Nanobody design against a Thermoproteus histidine kinase

The target is a histidine kinase from Thermoproteus, possibly a single domain of it.

Target sequence: MKAGAIAKRPAIVVESGTTIEEAARIMAERRIGFLPVVSAGKLIGVISERDIVRAVASGVPPTAPVDEVMSREVVTVNFNDDVEAVWSLMREMDIRHIVVMRGDEIYGVISIRDFLAERIALGRLAQSPS

Starting nanobody, numbered sequentially along the chain: QVQLVESGGGLVQAGGSLRLSCAVSGRTSSISAMGWFRQAPGKEREFVATIHWSRGVALYADSVKGRFTISRDTAKNMVFLQMNSLKIEDTALYYCAVEVNPGIIGFFNEDSYNYWGQGTQVTVSS

The predicted pose of the binder on its target:
């Protein structure tokens, strides 16, 4: 199974300069905890619920841009990568969300919950005859 | 710029071992990851192993897990590939590659690696 098959699509992204408040609103409305940040169509960072919590705890105002608090080291995979390799990467790097690329396009996002959902589905099929 | 020099390739019997080395010189202050890729004749270049530079986290292609070990020396800007239990299908030109900042790390994706060595040949005979 390929990463593209379990990725959530379309990727919900925000532009560079988006405020922390607006990013949090998007996360709440879309029920997601992770947003790729783009500038001129290029991936430049990612922001998570944890980043926002840390920002609030540090006194960063809600009007500050995501650029001030986002993670700039962005780990990506290709939509054709095997899900087992992506799982190993997420576990070894201790990351909860990963950006899936197709060429230069942000194809989607995978969360650790997506892997848990896939494993539960496979486990249900394996236990069907019982 | 950044320059990579591989060494350690050669001819080896199946079941044998080789250790590849790669030295990085030039502007090395922003290395994010280093990896090994290989290309057999008539095939596309494929991922072998990669290591996150600051954290030392290693990732491997399924075909080499348990047989190959990637390691790095951050003080000397070197990466190594210990290849054990070599098989005939491991015969390939092995490339060292490095990802340097701008912050995107695509570990398995060769297109994310900014600089490449010229390769060192590994030939495994029966």
């Amino acid at each position: 199974m390929k990463a593209g098959a379990i990725a959530k699509r379309p990727a919900i992204v925000v532009e560079s300069g988006t405020t922390i408040e607006e990013a949090a609103r998007i996360m709440a409305e879309r029920r997601i905890g992770f947003l790729p940040v783009v500038s001129a169509g290029k991936l430049i960072g990612v922001i998570s619920e944890r980043d926002i919590v840390r920002a609030v705890a540090s006194g960063v105002p809600p009007t500050a841009p995501v650029d001030e608090v986002m993670s700039r080291e962005v780990v990506t995979v290709n939509f054709n990568d095997d899900v087992e390799a992506v799982w190993s990467l997420m576990r070894e790097m201790d990351i909860r969300h990963i950006v899936v690329m197709r060429g230069d396009e942000i194809y989607g996002v995978i969360s650790i919950r997506d892997f848990l959902a896939e494993r539960i589905a496979l486990g249900r099929l394996a236990q069907s005859p019982s | 710029q950044v320059q990579l020099v591989e060494s350690g390739g050669g001819l080896v019997q199946a079941g044998g071992s080789l250790r590849l080395s790669c030295a990085v010189s030039g502007r090395t202050s922003s290395i994010s990851a280093m990896g090994w890729f290989r290309q057999a004749p008539g095939k596309e270049r494929e991922f072998v192993a990669t290591i996150h530079w600051s954290r030392g986290v290693a990732l491997y292609a399924d075909s080499v897990k348990g047989r190959f070990t990637i390691s790095r020396d951050t003080a000397k800007n070197m990466v190594f590939l210990q290849m054990n239990s070599l098989k005939i299908e491991d015969t390939a030109l092995y490339y060292c590659a490095v990802e340097v900042n701008p912050g995107i790390i695509g570990f398995f994706n060769e297109d994310s690696y900014n600089y490449w060595g010229q390769g060192t040949q590994v030939t495994v005979s029966s």

All structures and binding changes here are computed predictions, and none has been checked by measurement.

Round 1 makes Val57Ile/Glu110Ala in the binder. Val57, in CDR2, lies against the target's helical Glu92 and Met93, while Glu110, in CDR3, has no lasting contact. Predicted binding is improved, and this becomes the current lead. Ile57 keeps the same partners and Ala110 stays clear of the target. Either the larger hydrophobic side chain or the loss of a negative charge could be responsible.

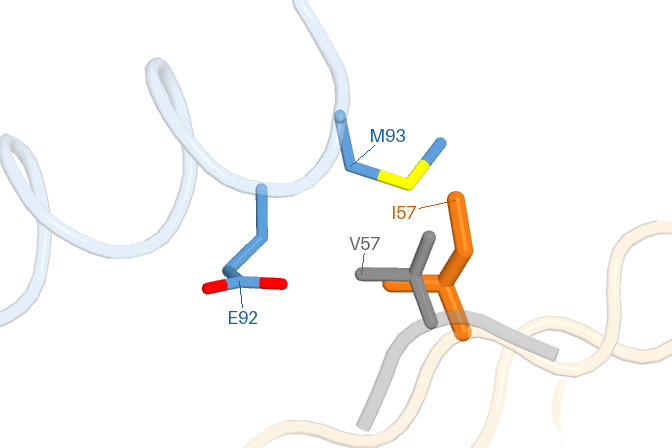
Val57Ile beside target Glu92 and Met93, with the old side chain gray, the new one orange and target residues blue. In every panel, a dashed line is a polar contact in that particular model; the description keeps to bonds found in a majority of the models.

Round 2 tries Glu99Gln at a CDR3 position that makes no regular contact with the target. The variant is a better predicted binder and takes over as lead. Gln99 also stays off the target, and binder His52 stops packing against target Glu73 but keeps its hydrogen bond there. The contacts do not explain the gain, though removing negative charge may suit a site containing Glu73 and Glu92.

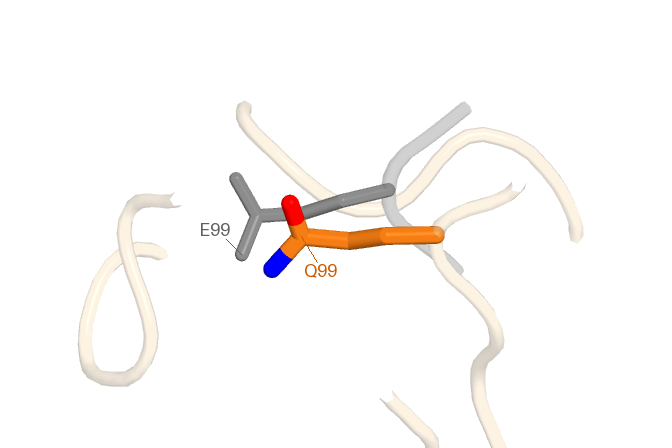
Glu99Gln, with no target residue near enough to draw.

Round 3 combines Arg55Ser/Ile105Arg/Phe108Trp. In CDR2, Arg55 rests on target Met93 and hydrogen-bonds to its backbone. In CDR3, Ile105 packs against Glu73 and pairs its backbone with Val74 and Thr76, while Phe108 covers Val77, Asp81, Ala85 and Leu89. The modelled interface deteriorates sharply, and the lead is kept. The nanobody sits differently: Ser55 meets Ala85, Arg105 only grazes Met93, and Trp108 moves to Glu73, Val74 and Val75. These new contacts apparently cannot replace the original arrangement.

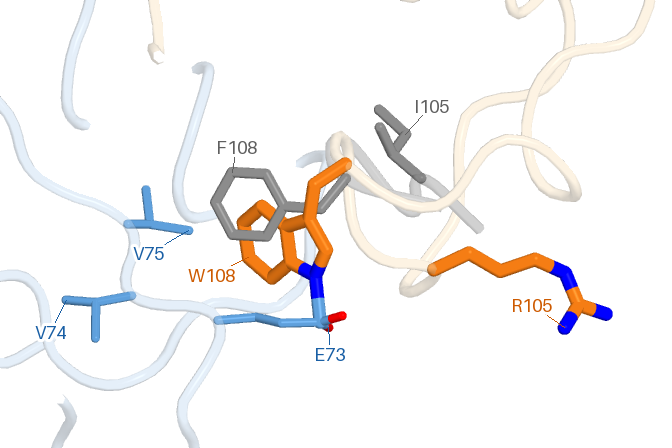
Phe108Trp and Ile105Arg with target Glu73, Val74 and Val75, the earlier binder overlaid on the variant's pose.

Round 4 tests Gly103Lys/Phe107Ile in CDR3. Gly103 makes a backbone hydrogen bond with target Val74, and Phe107 nestles among Val75, Leu89 and Met93. Predicted binding is greatly reduced, so neither substitution is retained. Lys103 preserves the backbone bond, but Ile107 no longer reaches Met93, and binder His52 loses its bond to Glu73. Poorer filling of this hydrophobic patch is plausible, although the lysine may contribute too.

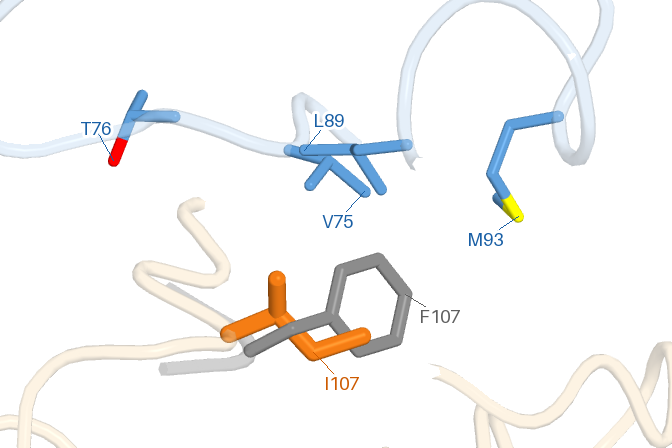
Phe107Ile with target Val75, Thr76, Leu89 and Met93.

Round 5 introduces Phe108Pro, replacing the ring that lies over target Val77, Asp81, Ala85 and Leu89. This is a much poorer predicted binder and is set aside. It has no reliable docked position. Proline offers far less hydrophobic surface and restricts the backbone, either of which could unseat CDR3.

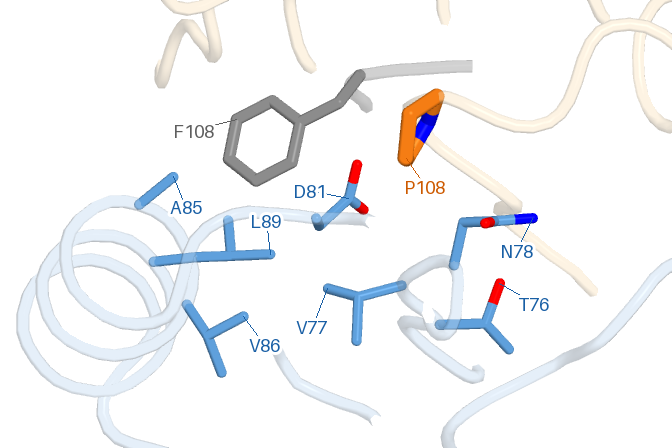
Phe108Pro near target Val77, Asp81, Ala85 and Leu89.

Round 6 makes Ile104Trp, where the CDR3 isoleucine touches target Leu43 and Val74. Predicted binding is markedly reduced, and the lead stands. Trp104 keeps both partners and adds Thr76, and binder His52 packs on Glu73 again, but binder Phe108 loses Val77. The bulky indole may shift the loop, though the contacts alone hardly account for so large a drop.

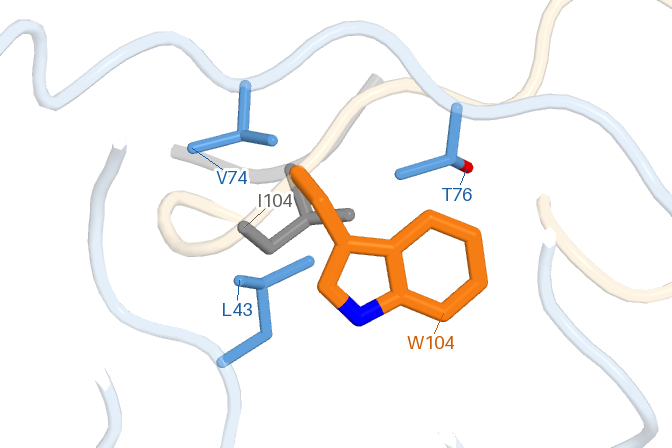
Ile104Trp with target Leu43, Val74 and Thr76.

Round 7 shortens a CDR2 side chain with Leu59Ala. The leucine leans on Leu89 and Glu92 of the target helix. The modelled interface deteriorates badly, and Leu59 stays. Alanine only brushes Leu89, suggesting that leucine's reach is needed to cover this part of the helix.

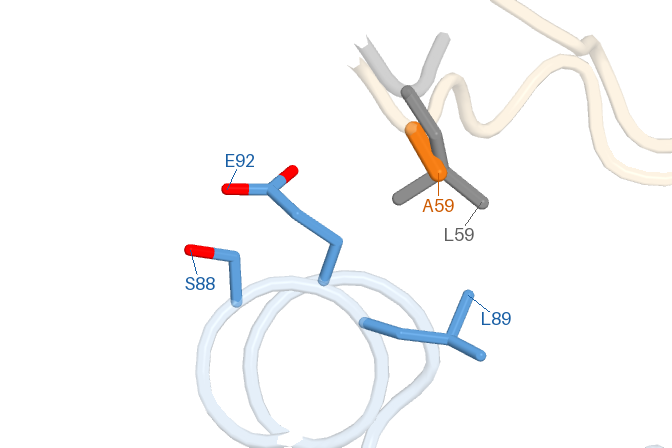
Leu59Ala facing target Ser88, Leu89 and Glu92.

Round 8 combines Ile105Leu/Phe107Tyr/Phe108Lys. Ile105 runs alongside target Glu73, Val74 and Thr76, and the phenylalanines share the surface around Leu89. The result is a far poorer predicted binder and is dropped. No dependable binding pose emerges. Placing a hydroxyl and a charge on a mostly nonpolar patch is probably costly, but the substitutions cannot be judged separately.

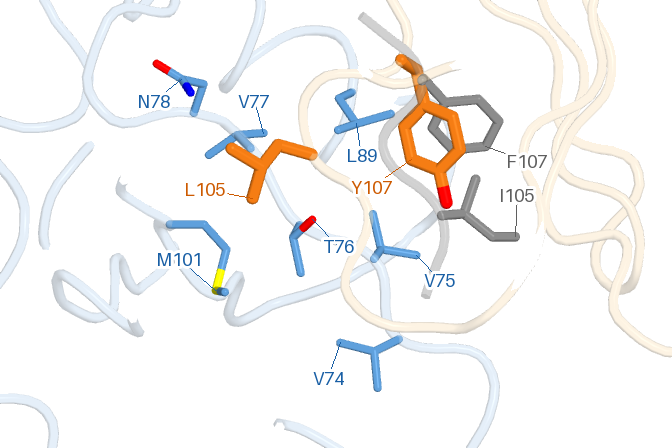
Phe107Tyr and Ile105Leu near target Val74, Val75, Thr76 and Leu89.

Round 9 tries Leu59Tyr at the binder's contact with target Leu89 and Glu92. Predicted binding is strongly reduced, leaving the lead as it was. The variant's placement is uncertain. Taken with the alanine result, this suggests a space that suits a medium hydrophobic side chain, with tyrosine too large or too polar.

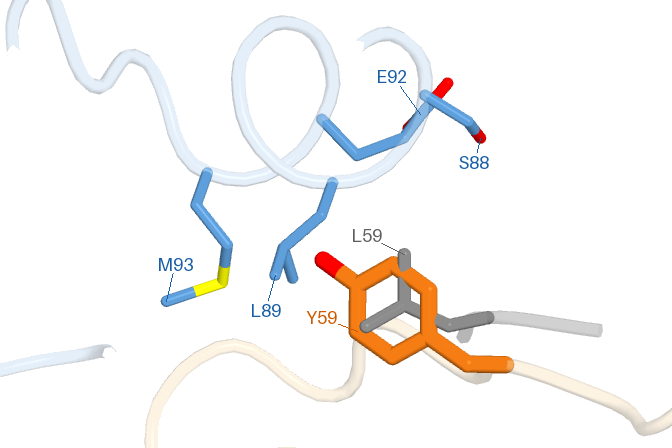
Leu59Tyr with target Ser88, Leu89, Glu92 and Met93.

Round 10 makes His52Gly in CDR2. The histidine hydrogen-bonds to target Glu73 and lies against Met93. The modelled interface deteriorates severely, so His52 is kept. The complex cannot be placed with confidence. Glycine removes a link between the target's loop and helix, and may also loosen CDR2.

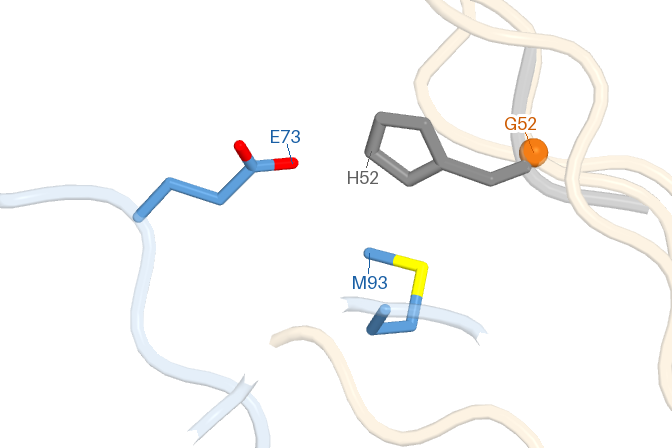
His52Gly overlaid on the earlier design's pose, with target Glu73 and Met93.

Round 11 pairs Ile105Ala/Phe107Ile. Ile105 contacts target Glu73 and bonds through its backbone to Val74 and Thr76, while Phe107 touches Val75, Leu89 and Met93. This is a much poorer predicted binder and goes no further. Its docking is unresolved, perhaps because shrinking both side chains leaves too little packing to hold CDR3 in place.

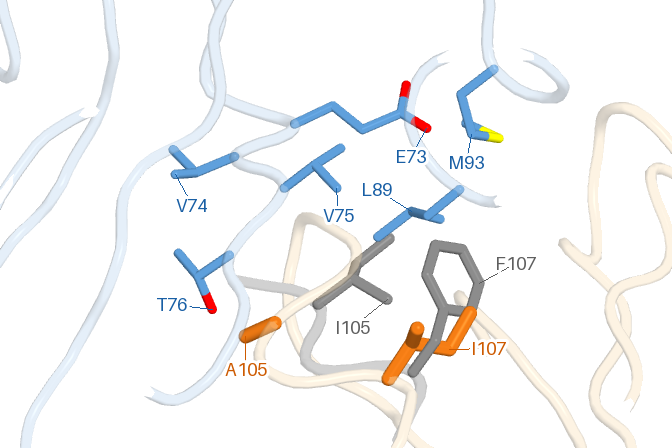
Phe107Ile and Ile105Ala near target Glu73, Val75, Leu89 and Met93.

Round 12 makes Phe107Leu alone, changing the residue between target Val75, Leu89 and Met93. Predicted binding is reduced by a wide margin, and the lead holds. Leu107 keeps Val75 and Leu89 but misses Met93, as isoleucine did in round 4. Hydrophobicity alone seems insufficient here, and the ring probably supplies the reach to span strand and helix.

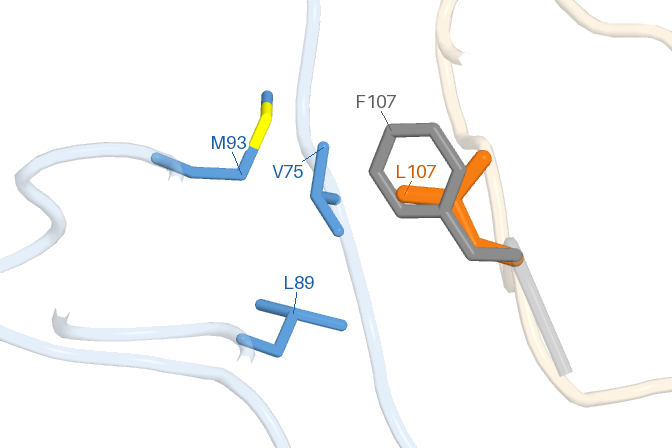
Phe107Leu with target Val75, Leu89 and Met93.

Round 13 tests Pro102Arg/Gly106Ser/Ser112Ala, all in CDR3. Pro102 skims target Arg72 and Glu73, Gly106 lightly touches Thr76, and Ser112 has no persistent contact. The modelled interface improves, and all three substitutions enter the current lead. Ser106 still only skims Thr76, and neither Arg102 nor Ala112 settles against the target. The contacts offer no explanation, but added positive charge or altered loop flexibility might help.

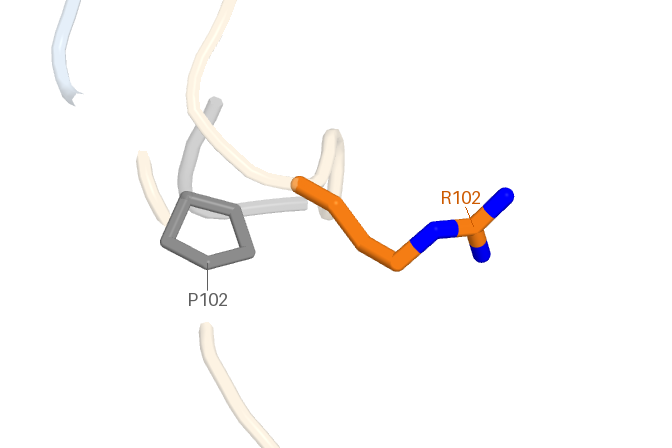
Pro102Arg, with no target residue within drawing range.

Round 14 introduces Arg55Phe. The arginine packs along target Met93 and donates a hydrogen bond to its backbone. Predicted binding is greatly reduced, and Arg55 remains. Phe55 finds no stable contact. The ring cannot donate that bond, which may be what holds this side chain against the helix.

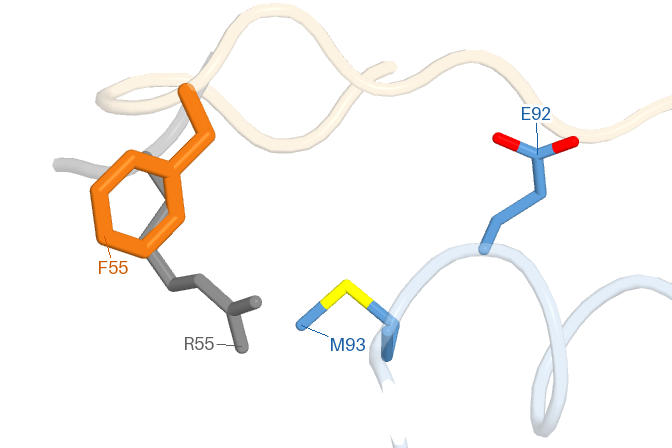
Arg55Phe near target Glu92 and Met93.

Round 15 combines Ile57Tyr/Ile105Tyr/Phe108Leu. Ile57 touches target Glu92 and Met93, Ile105 lines Glu73, Val74 and Thr76, and Phe108 now rests on Asp81, Ala85 and Leu89. The variant is a far poorer predicted binder and is discarded. No convincing pose is found. Crowding by the tyrosines and loss of the ring at 108 are both possible causes.

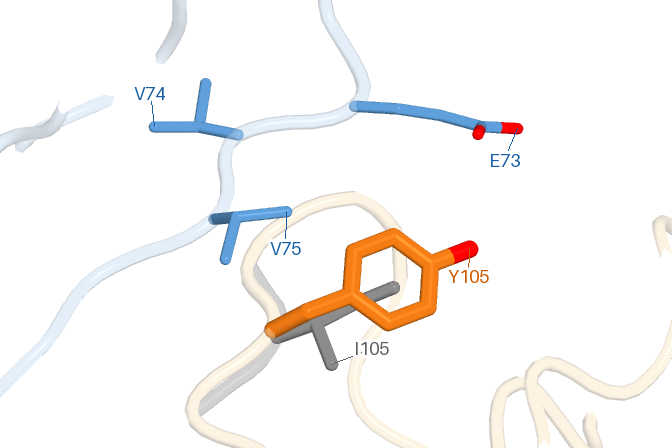
Ile105Tyr with target Glu73, Val74 and Val75.

Round 16 makes Leu59Phe/Ser106Thr/Phe107Val. Leu59 contacts target Leu89 and Glu92, Ser106 grazes Thr76, and Phe107 spans Val75, Leu89 and Met93. The modelled interface deteriorates steeply, and the lead is retained. Phe59 trades Glu92 for Met93, Thr106 bonds to Thr76 and touches Val77, and Val107 pairs with the Thr76 backbone but packs only on Leu89. Binder Ile105 gains contacts, and binder Ser54 bonds to Glu73. However, His52 loses Glu73 and Met93, and Arg55 loses its backbone bond. The new hydrogen bonds seem not to offset the disturbed CDR2 anchors and missing ring at 107.

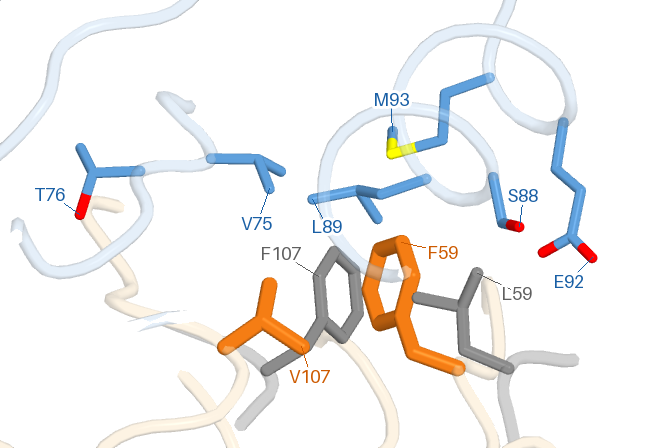
Phe107Val and Leu59Phe with target Val75, Thr76, Leu89, Glu92 and Met93.

Round 17 tries Ile105Phe, at the residue that packs on target Glu73 and pairs with the Val74 and Thr76 backbone. Predicted binding is heavily reduced, so Ile105 stays. Phe105 keeps those interactions and adds Val75 packing and further bonding to Thr76, so the contacts do not explain the loss. One possibility is that beta-branched isoleucine better supports the extended backbone.

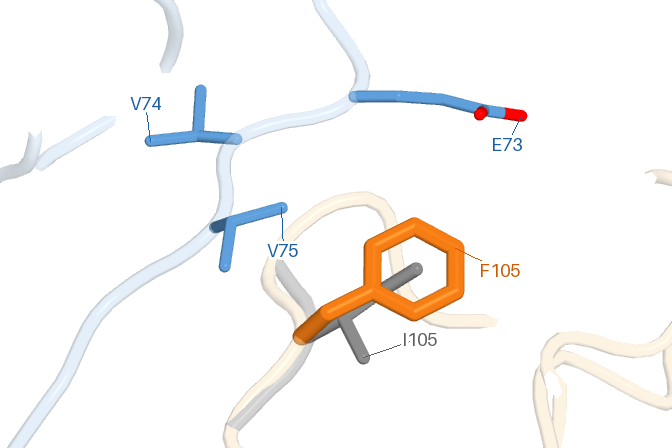
Ile105Phe with target Glu73, Val74 and Val75.

The best design overall is the lead from round 13, carrying Val57Ile/Glu99Gln/Pro102Arg/Gly106Ser/Glu110Ala/Ser112Ala. It is a far better predicted binder than the starting nanobody. Its interface is confidently modelled and also includes a hydrogen bond from framework Lys65 to target Ser88.

Final sequence: QVQLVESGGGLVQAGGSLRLSCAVSGRTSSISAMGWFRQAPGKEREFVATIHWSRGIALYADSVKGRFTISRDTAKNMVFLQMNSLKIEDTALYYCAVQVNRGIISFFNADAYNYWGQGTQVTVSS

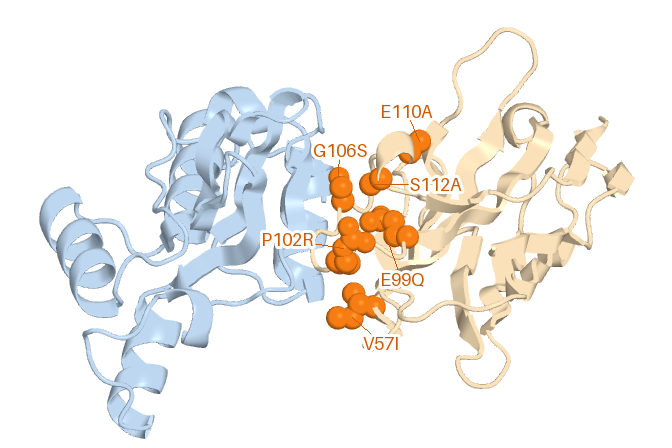
The whole final complex, with the target pale blue, the binder pale orange and side chains that differ from the start as orange spheres.

For this target, the predictions favor a CDR3 that pairs its backbone with target Val74 and Thr76 through binder Gly103 and Ile105, with Ile104 against Leu43 and Val74. They favor phenylalanine at binder position 107, spanning Val75, Leu89 and Met93, and at 108, covering Ala85 and Leu89. In CDR2, the preferred residues are His52 bonding to Glu73, Arg55 bonding to the Met93 backbone, and medium aliphatic side chains at 57 and 59 along the helix.

The predicted gains come mostly from positions with little or no direct contact, and each accompanies a shift toward more positive net charge, although only Glu99Gln is tested alone. The predictions argue against larger aromatics at binder positions 59, 104 and 105, against shrinking 52, 59, 107 or 108, and against giving up the hydrogen-bond donor at 55. Extra contacts alone do not signal a better predicted binder.